# Editing a minibinder against a bacterial CheX-like protein

The target is a bacterial protein containing a chemotaxis phosphatase CheX-like domain. The sequence used here may be only one domain of it.

Target sequence: MSETLPQLLCQTVAEVYGTMFFTFLETAEEAGLTPDPGQAVFLEAAIGVSAREAKGEVRFYYADPLARHIASNFLAIDADQLDERRMRDTLGEAANMTVGSLLGKLDPKAVCGALDIPVVRQAGIRTIGDILSQPDTIAFHSDFGWLLMDYGVVKTCFKHHE

The starting binder is a 75-residue minibinder: MNEKYEILREILFEMADEIYELRDKNKEAFKEAFELFREFYFILESVRGKDDEEKFEKLFDLAEEIYEIFLEAEQ

The site is mostly helical. It combines the target's nonpolar M20, F74 and M97, and its loop residues F22 and A76, with polar and charged groups such as E15, T19, N73, E93 and K105. The binder faces it mainly with its first two helices.

All structures and binding effects here are computational predictions, with no experimental measurements behind them. Each variant edits the baseline, the best binder up to that point, and is compared with it.

## 1. F13W and Y41V

In the F13W/Y41V variant, predicted recognition of the target is far poorer than in the baseline. The binder's F13, on helix 1, rests against target E15 and T19, while its Y41, on helix 2, touches target M20. The variant cannot be placed reliably. Either crowding by tryptophan or a gap left by valine could be responsible.

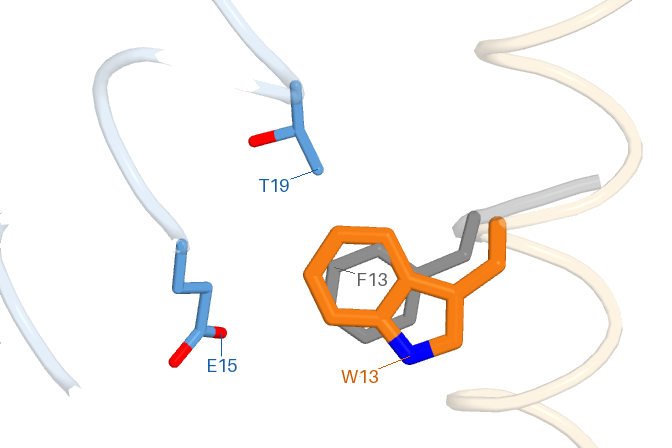
F13W overlaid on the baseline pose, with the old side chain gray, the new one orange, and target E15 and T19 blue. Here and below, any dashes link polar atoms that lie close in one sampled model; the discussion ignores those that don't recur across predictions.

## 2. R23E and F30I

I'd call R23E with F30I a heavy loser for predicted binding. On binder helix 1, R23 hydrogen-bonds to target S72 and N73; on helix 2, F30 lies against target F22 and A76. Glutamate reverses a charge and isoleucine removes a ring, but no dependable pose emerges to show which matters more.

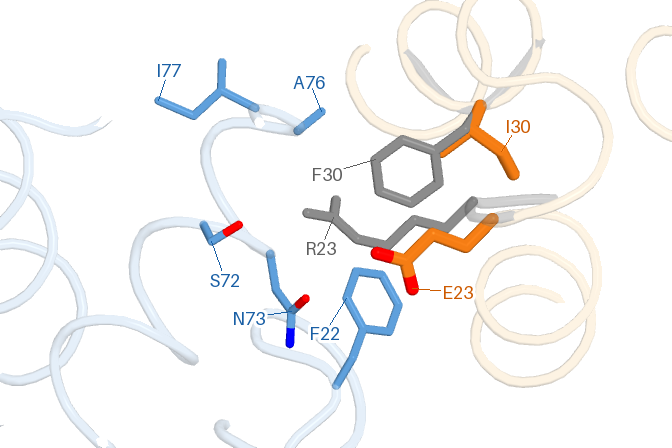
R23E and F30I overlaid on the baseline pose, with target F22, S72, N73 and A76.

## 3. E45T

Assuming the binder acquires E45T, the complex is expected to be about as stable as before. E45, on binder helix 2, sits near the like-charged target E15. Threonine removes that pairing and touches target S101. The lack of a gain suggests the repulsion costs little, and the baseline keeps E45.

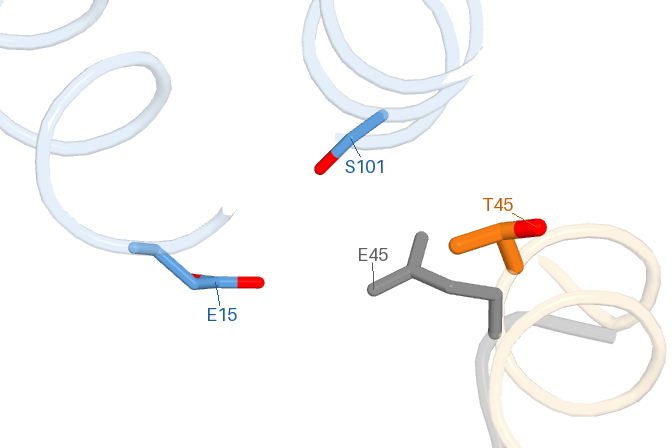
E45T with target E15 and S101.

## 4. Y20I and R23Q

The short version for Y20I with R23Q: much worse predicted binding. Both sit on binder helix 1, where Y20 leans on target F22 and R23 bonds to target S72 and N73. The variant gives up an aromatic pairing and a long, charged donor together. Its placement is uncertain, and the two losses cannot be separated.

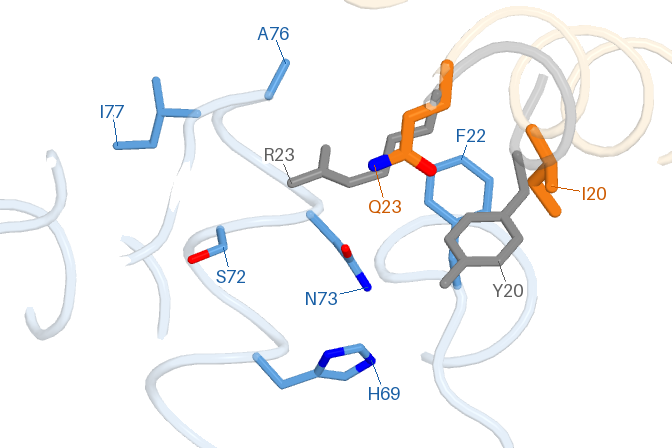
Y20I and R23Q with target F22, S72 and N73.

## 5. F13V

With F13V, computed affinity for the target is roughly maintained. The binder's phenylalanine touches target E15 and T19, whereas the smaller valine makes no persistent contact. The ring therefore seems dispensable, a reminder that a contact need not contribute much. With nothing gained, the edit is not carried forward.

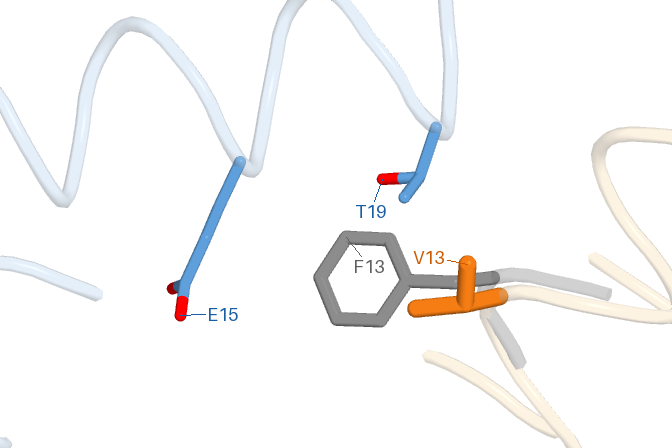
F13V with target E15 and T19.

## 6. R23N and R38V

Owing to R23N and R38V, the modelled complex weakens sharply. R38, on binder helix 2, touches target M20 and F74 and hydrogen-bonds to the F74 backbone, while R23 reaches target S72 and N73. Both replacements are much shorter and may fall short of these partners, although there is no trustworthy pose to confirm it.

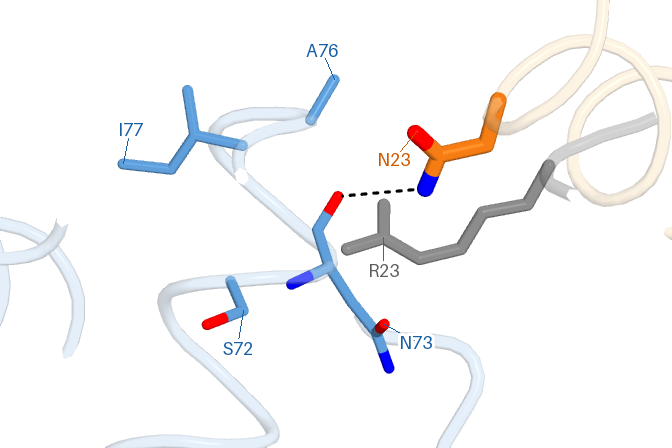
R23N with target S72, N73 and A76.

## 7. R23Y and Y41I

In the R23Y/Y41I variant, predicted recognition falls far below the baseline's, and the binder finds no convincing position. Tyrosine is a stiff, neutral substitute for the arginine that bonds to target S72 and N73. Isoleucine replaces the ring touching target M20 with a shorter, branched group. Either could spoil the fit.

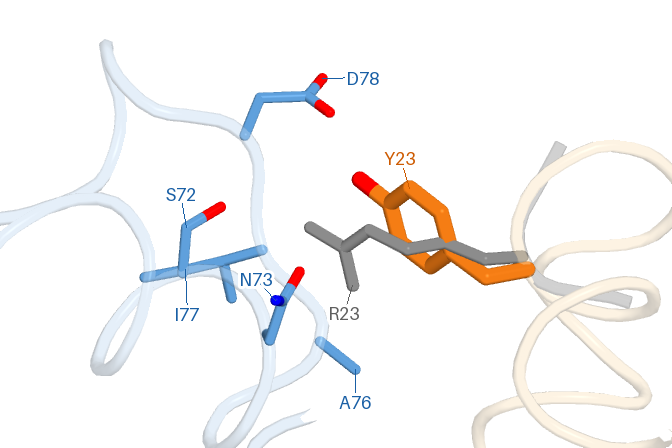
R23Y overlaid on the baseline pose, with target S72 and N73.

## 8. F42N and E45R

I'd call F42N with E45R a major loser for computed binding. F42, on binder helix 2, covers target M97, and small, polar asparagine is probably a poor partner for methionine. Arginine at 45 could in principle attract target E15, but the pose is too uncertain to show any such benefit.

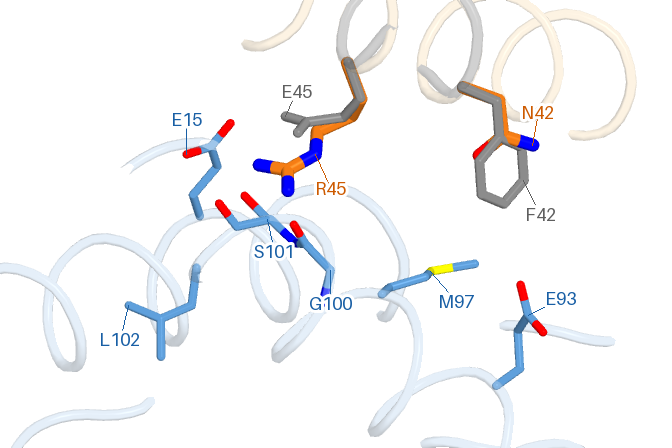
F42N and E45R overlaid on the baseline pose, with target E15, M97 and S101.

## 9. F34H

Assuming the binder acquires F34H, the complex is predicted to be more stable. F34, on binder helix 2, nestles among target M20, F22 and F74. Histidine keeps those contacts and adds a hydrogen bond to the backbone of target M20, while the binder's Y41 gains contact with target E15.

The likely lesson is that a nonpolar patch can still offer backbone partners, and histidine supplies both a flat ring and a polar nitrogen. F34H joins the baseline, against which later contacts are described.

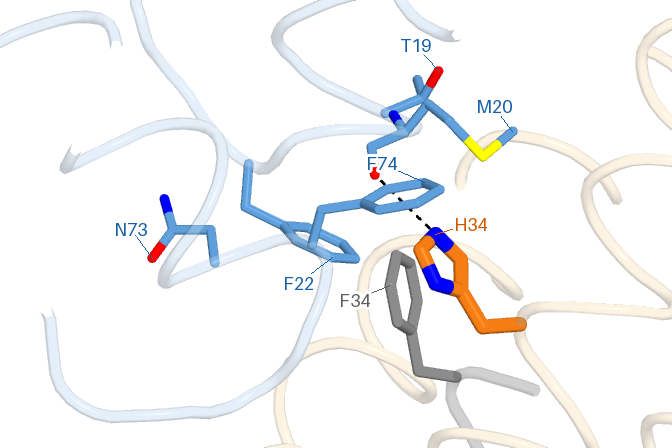
F34H with target M20, F22 and F74.

## 10. R23Q and K27N

The short version for R23Q with K27N: binding is expected to be far worse. The binder's R23 now hydrogen-bonds to target N73 and touches target A76, which K27 on binder helix 2 also contacts. Both edits shorten a side chain and remove a positive charge. The variant has no well-defined pose, so neither can be singled out.

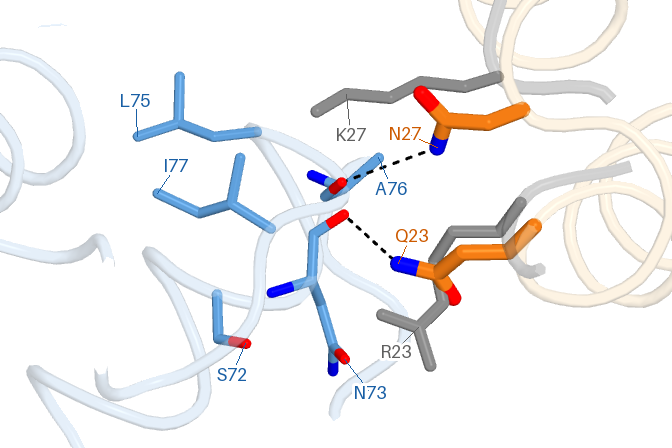
R23Q and K27N with target N73 and A76.

## 11. R23F

With R23F, computed affinity drops steeply. Phenylalanine still touches target N73 and A76, but it cannot make arginine's hydrogen bond to N73. This edit isolates binder position 23 and suggests that filling the space is not enough. Since the earlier polar replacements also fare badly, albeit in pairs, arginine's combination of reach, charge and hydrogen bonding may be what counts.

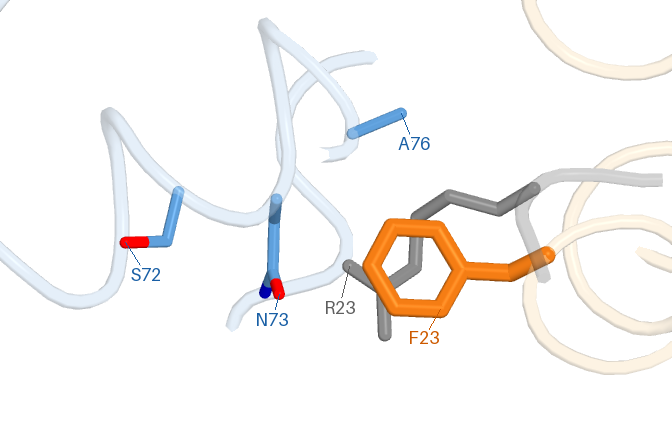
R23F with target S72, N73 and A76.

## 12. R9K

With R9K, the modelled complex stays about as strong as before. R9, on binder helix 1, forms a salt bridge with target E15, and lysine preserves it. Either positive side chain apparently serves here. The baseline retains R9.

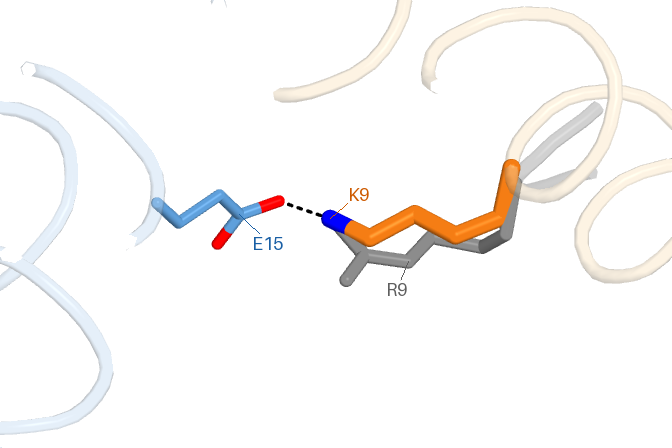
R9K with target E15.

## 13. Y41F and E45M

In the Y41F/E45M variant, predicted recognition is much poorer than in the baseline. The binder's Y41 touches target E15, V16, M20 and M97 and hydrogen-bonds to target S101. Its E45, though still near target E15, also bonds to S101 and forms a salt bridge with target K105. The edits remove the groups behind these polar links, which may be why no reliable pose remains.

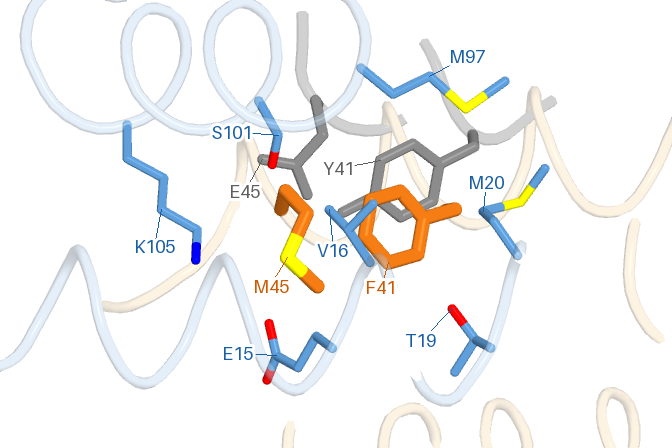
Y41F and E45M with target E15, M20, M97, S101 and K105.

## 14. Y41F and E45R

I'd call Y41F with E45R a severe loser in the predictions, with the binder's placement again unresolved. Phenylalanine lacks the hydroxyl that bonds to target S101, and arginine puts a positive charge where glutamate pairs with target K105. Y41F is common to this variant and the last, but without a test on its own it remains only a suspect.

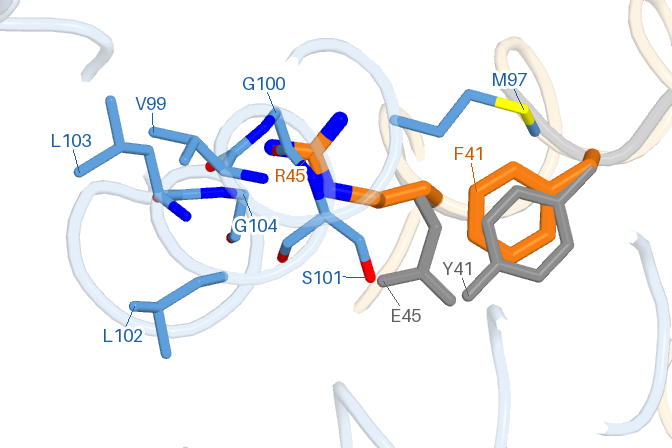
Y41F and E45R overlaid on the baseline pose, with target M97, S101 and G104.

## 15. R38N

Assuming the binder acquires R38N, the complex is expected to be less stable. In this baseline, R38 touches target M20 and forms a salt bridge with target E93. Asparagine keeps the M20 contact but loses the bridge. A short polar side chain seems to offer nothing in return on this largely nonpolar surface.

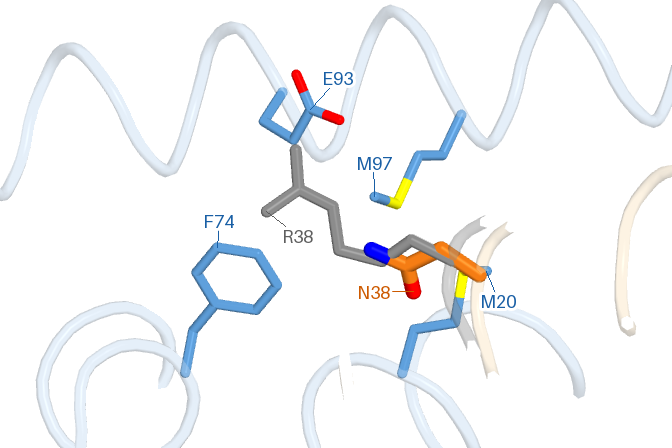
R38N with target M20, F74, E93 and M97.

## 16. A16L

The short version for A16L: far worse predicted binding. A16, on binder helix 1, sits directly against target T19. With leucine there, the binder cannot be positioned with any certainty. The simplest inference is that the gap fits a methyl group and that extra bulk pushes the surfaces apart.

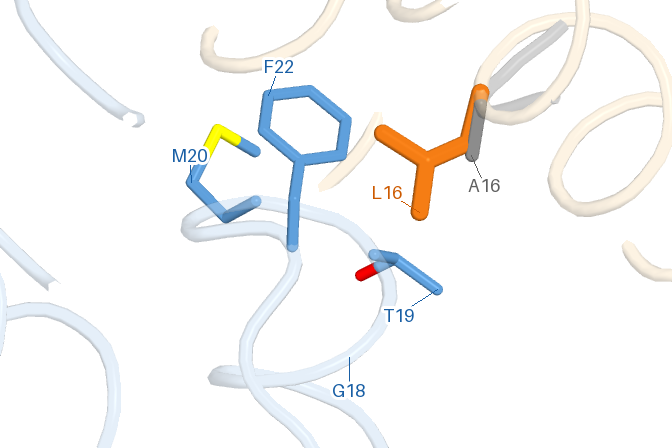
A16L overlaid on the baseline pose, with target T19, M20 and F22.

## 17. F13M and R48F

With F13M and R48F, computed affinity worsens. Methionine keeps contact with target T19 but loses target E15. In a binder loop, R48 lies along target K105, which phenylalanine only grazes. The binder's Y41 also loses its hydrogen bond to target S101. The earlier tolerance of F13V hints that R48F is the costlier edit, though that test used a different baseline.

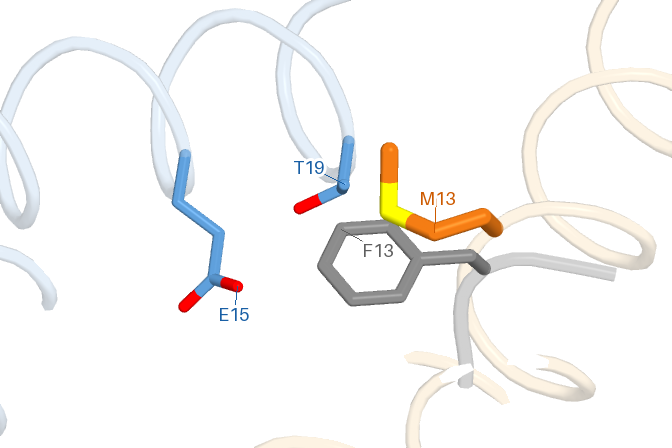
F13M with target E15 and T19.

## 18. K27Y and F37Y

Owing to K27Y and F37Y, both on binder helix 2, the modelled complex weakens greatly. Locally, little looks amiss: Y27 hydrogen-bonds to the backbone of target A76, and Y37 keeps phenylalanine's contacts with target T19 and M20. The binder's L12 even gains contact with target T19.

Elsewhere, however, the binder's H34 loses its bond to the target M20 backbone, and its Y41 parts from target E15 and V16. The binder may have shifted unfavorably, but the contacts do not fully explain so large a drop.

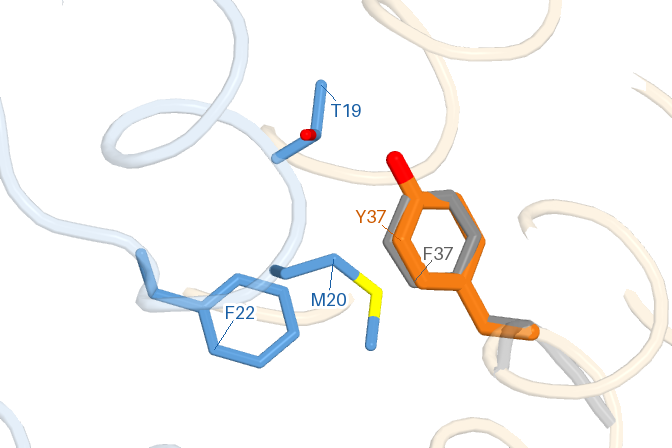
F37Y with target T19, M20 and F22, the old binder overlaid on the new pose.

## 19. R38I and F42Y

In the R38I/F42Y variant, predicted recognition is greatly improved over the baseline. Isoleucine gives up arginine's contact with target M20 and its salt bridge to target E93, settling against target F74 instead. Tyrosine keeps phenylalanine's contact with target M97 and adds hydrogen bonds to target E93 and N96.

The edits may be complementary, with Y42 taking over E93 while I38 supplies nonpolar contact that asparagine could not. Neither is tested alone, so the credit goes to the pair, and both are kept. On the binder, H34 also moves its backbone hydrogen bond from target M20 to target F74, and L12 meets target T19 as F13 leaves target E15 and T19.

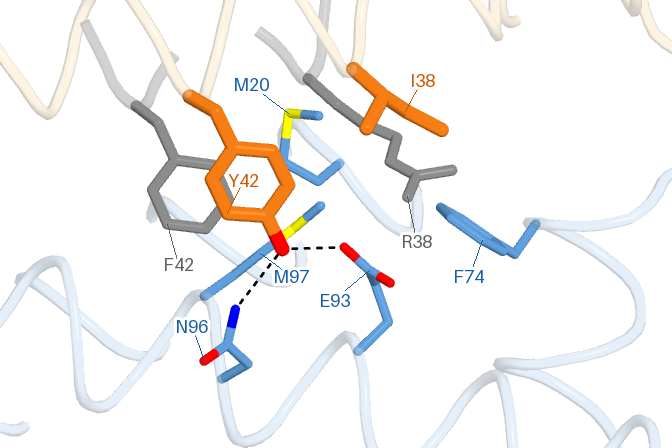
R38I and F42Y with target M20, F74, E93, N96 and M97.

## What this target wants from a binder

The best design overall carries F34H, R38I and F42Y. It is predicted to bind far better than the starting binder, with a confidently modelled interface.

Final sequence: MNEKYEILREILFEMADEIYELRDKNKEAFKEAHELFIEFYYILESVRGKDDEEKFEKLFDLAEEIYEIFLEAEQ

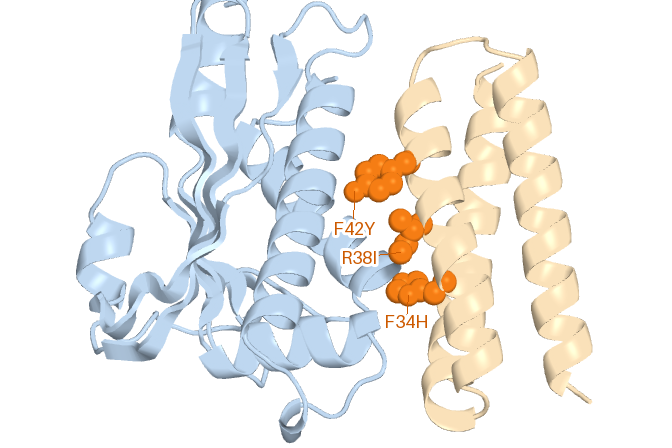
The final complex, with the target pale blue, the binder pale orange, and side chains that differ from the start as orange spheres.

The predictions favor a binder whose second helix covers the target's nonpolar patch while hydrogen-bonding to the groups around it. The binder's F30, F37, I38 and Y41 together cover target M20, F22, F74, A76 and M97. Histidine at binder position 34 combines a ring with a bond to the target's backbone. Tyrosine at 42, paired with isoleucine at 38, both covers target M97 and reaches target E93 and N96.

On the first helix, they favor arginine at 23 facing target N73 and a small residue at 16 against target T19. Either arginine or lysine at 9 can pair with target E15. Position 13 tolerates valine and position 45 threonine, at least in the starting design.

The clearest things to avoid are extra bulk at binder position 16, loss of the arginine at 23, and a short polar residue at 38. Replacing the binder's Y41 also looks risky, although that evidence comes entirely from paired edits.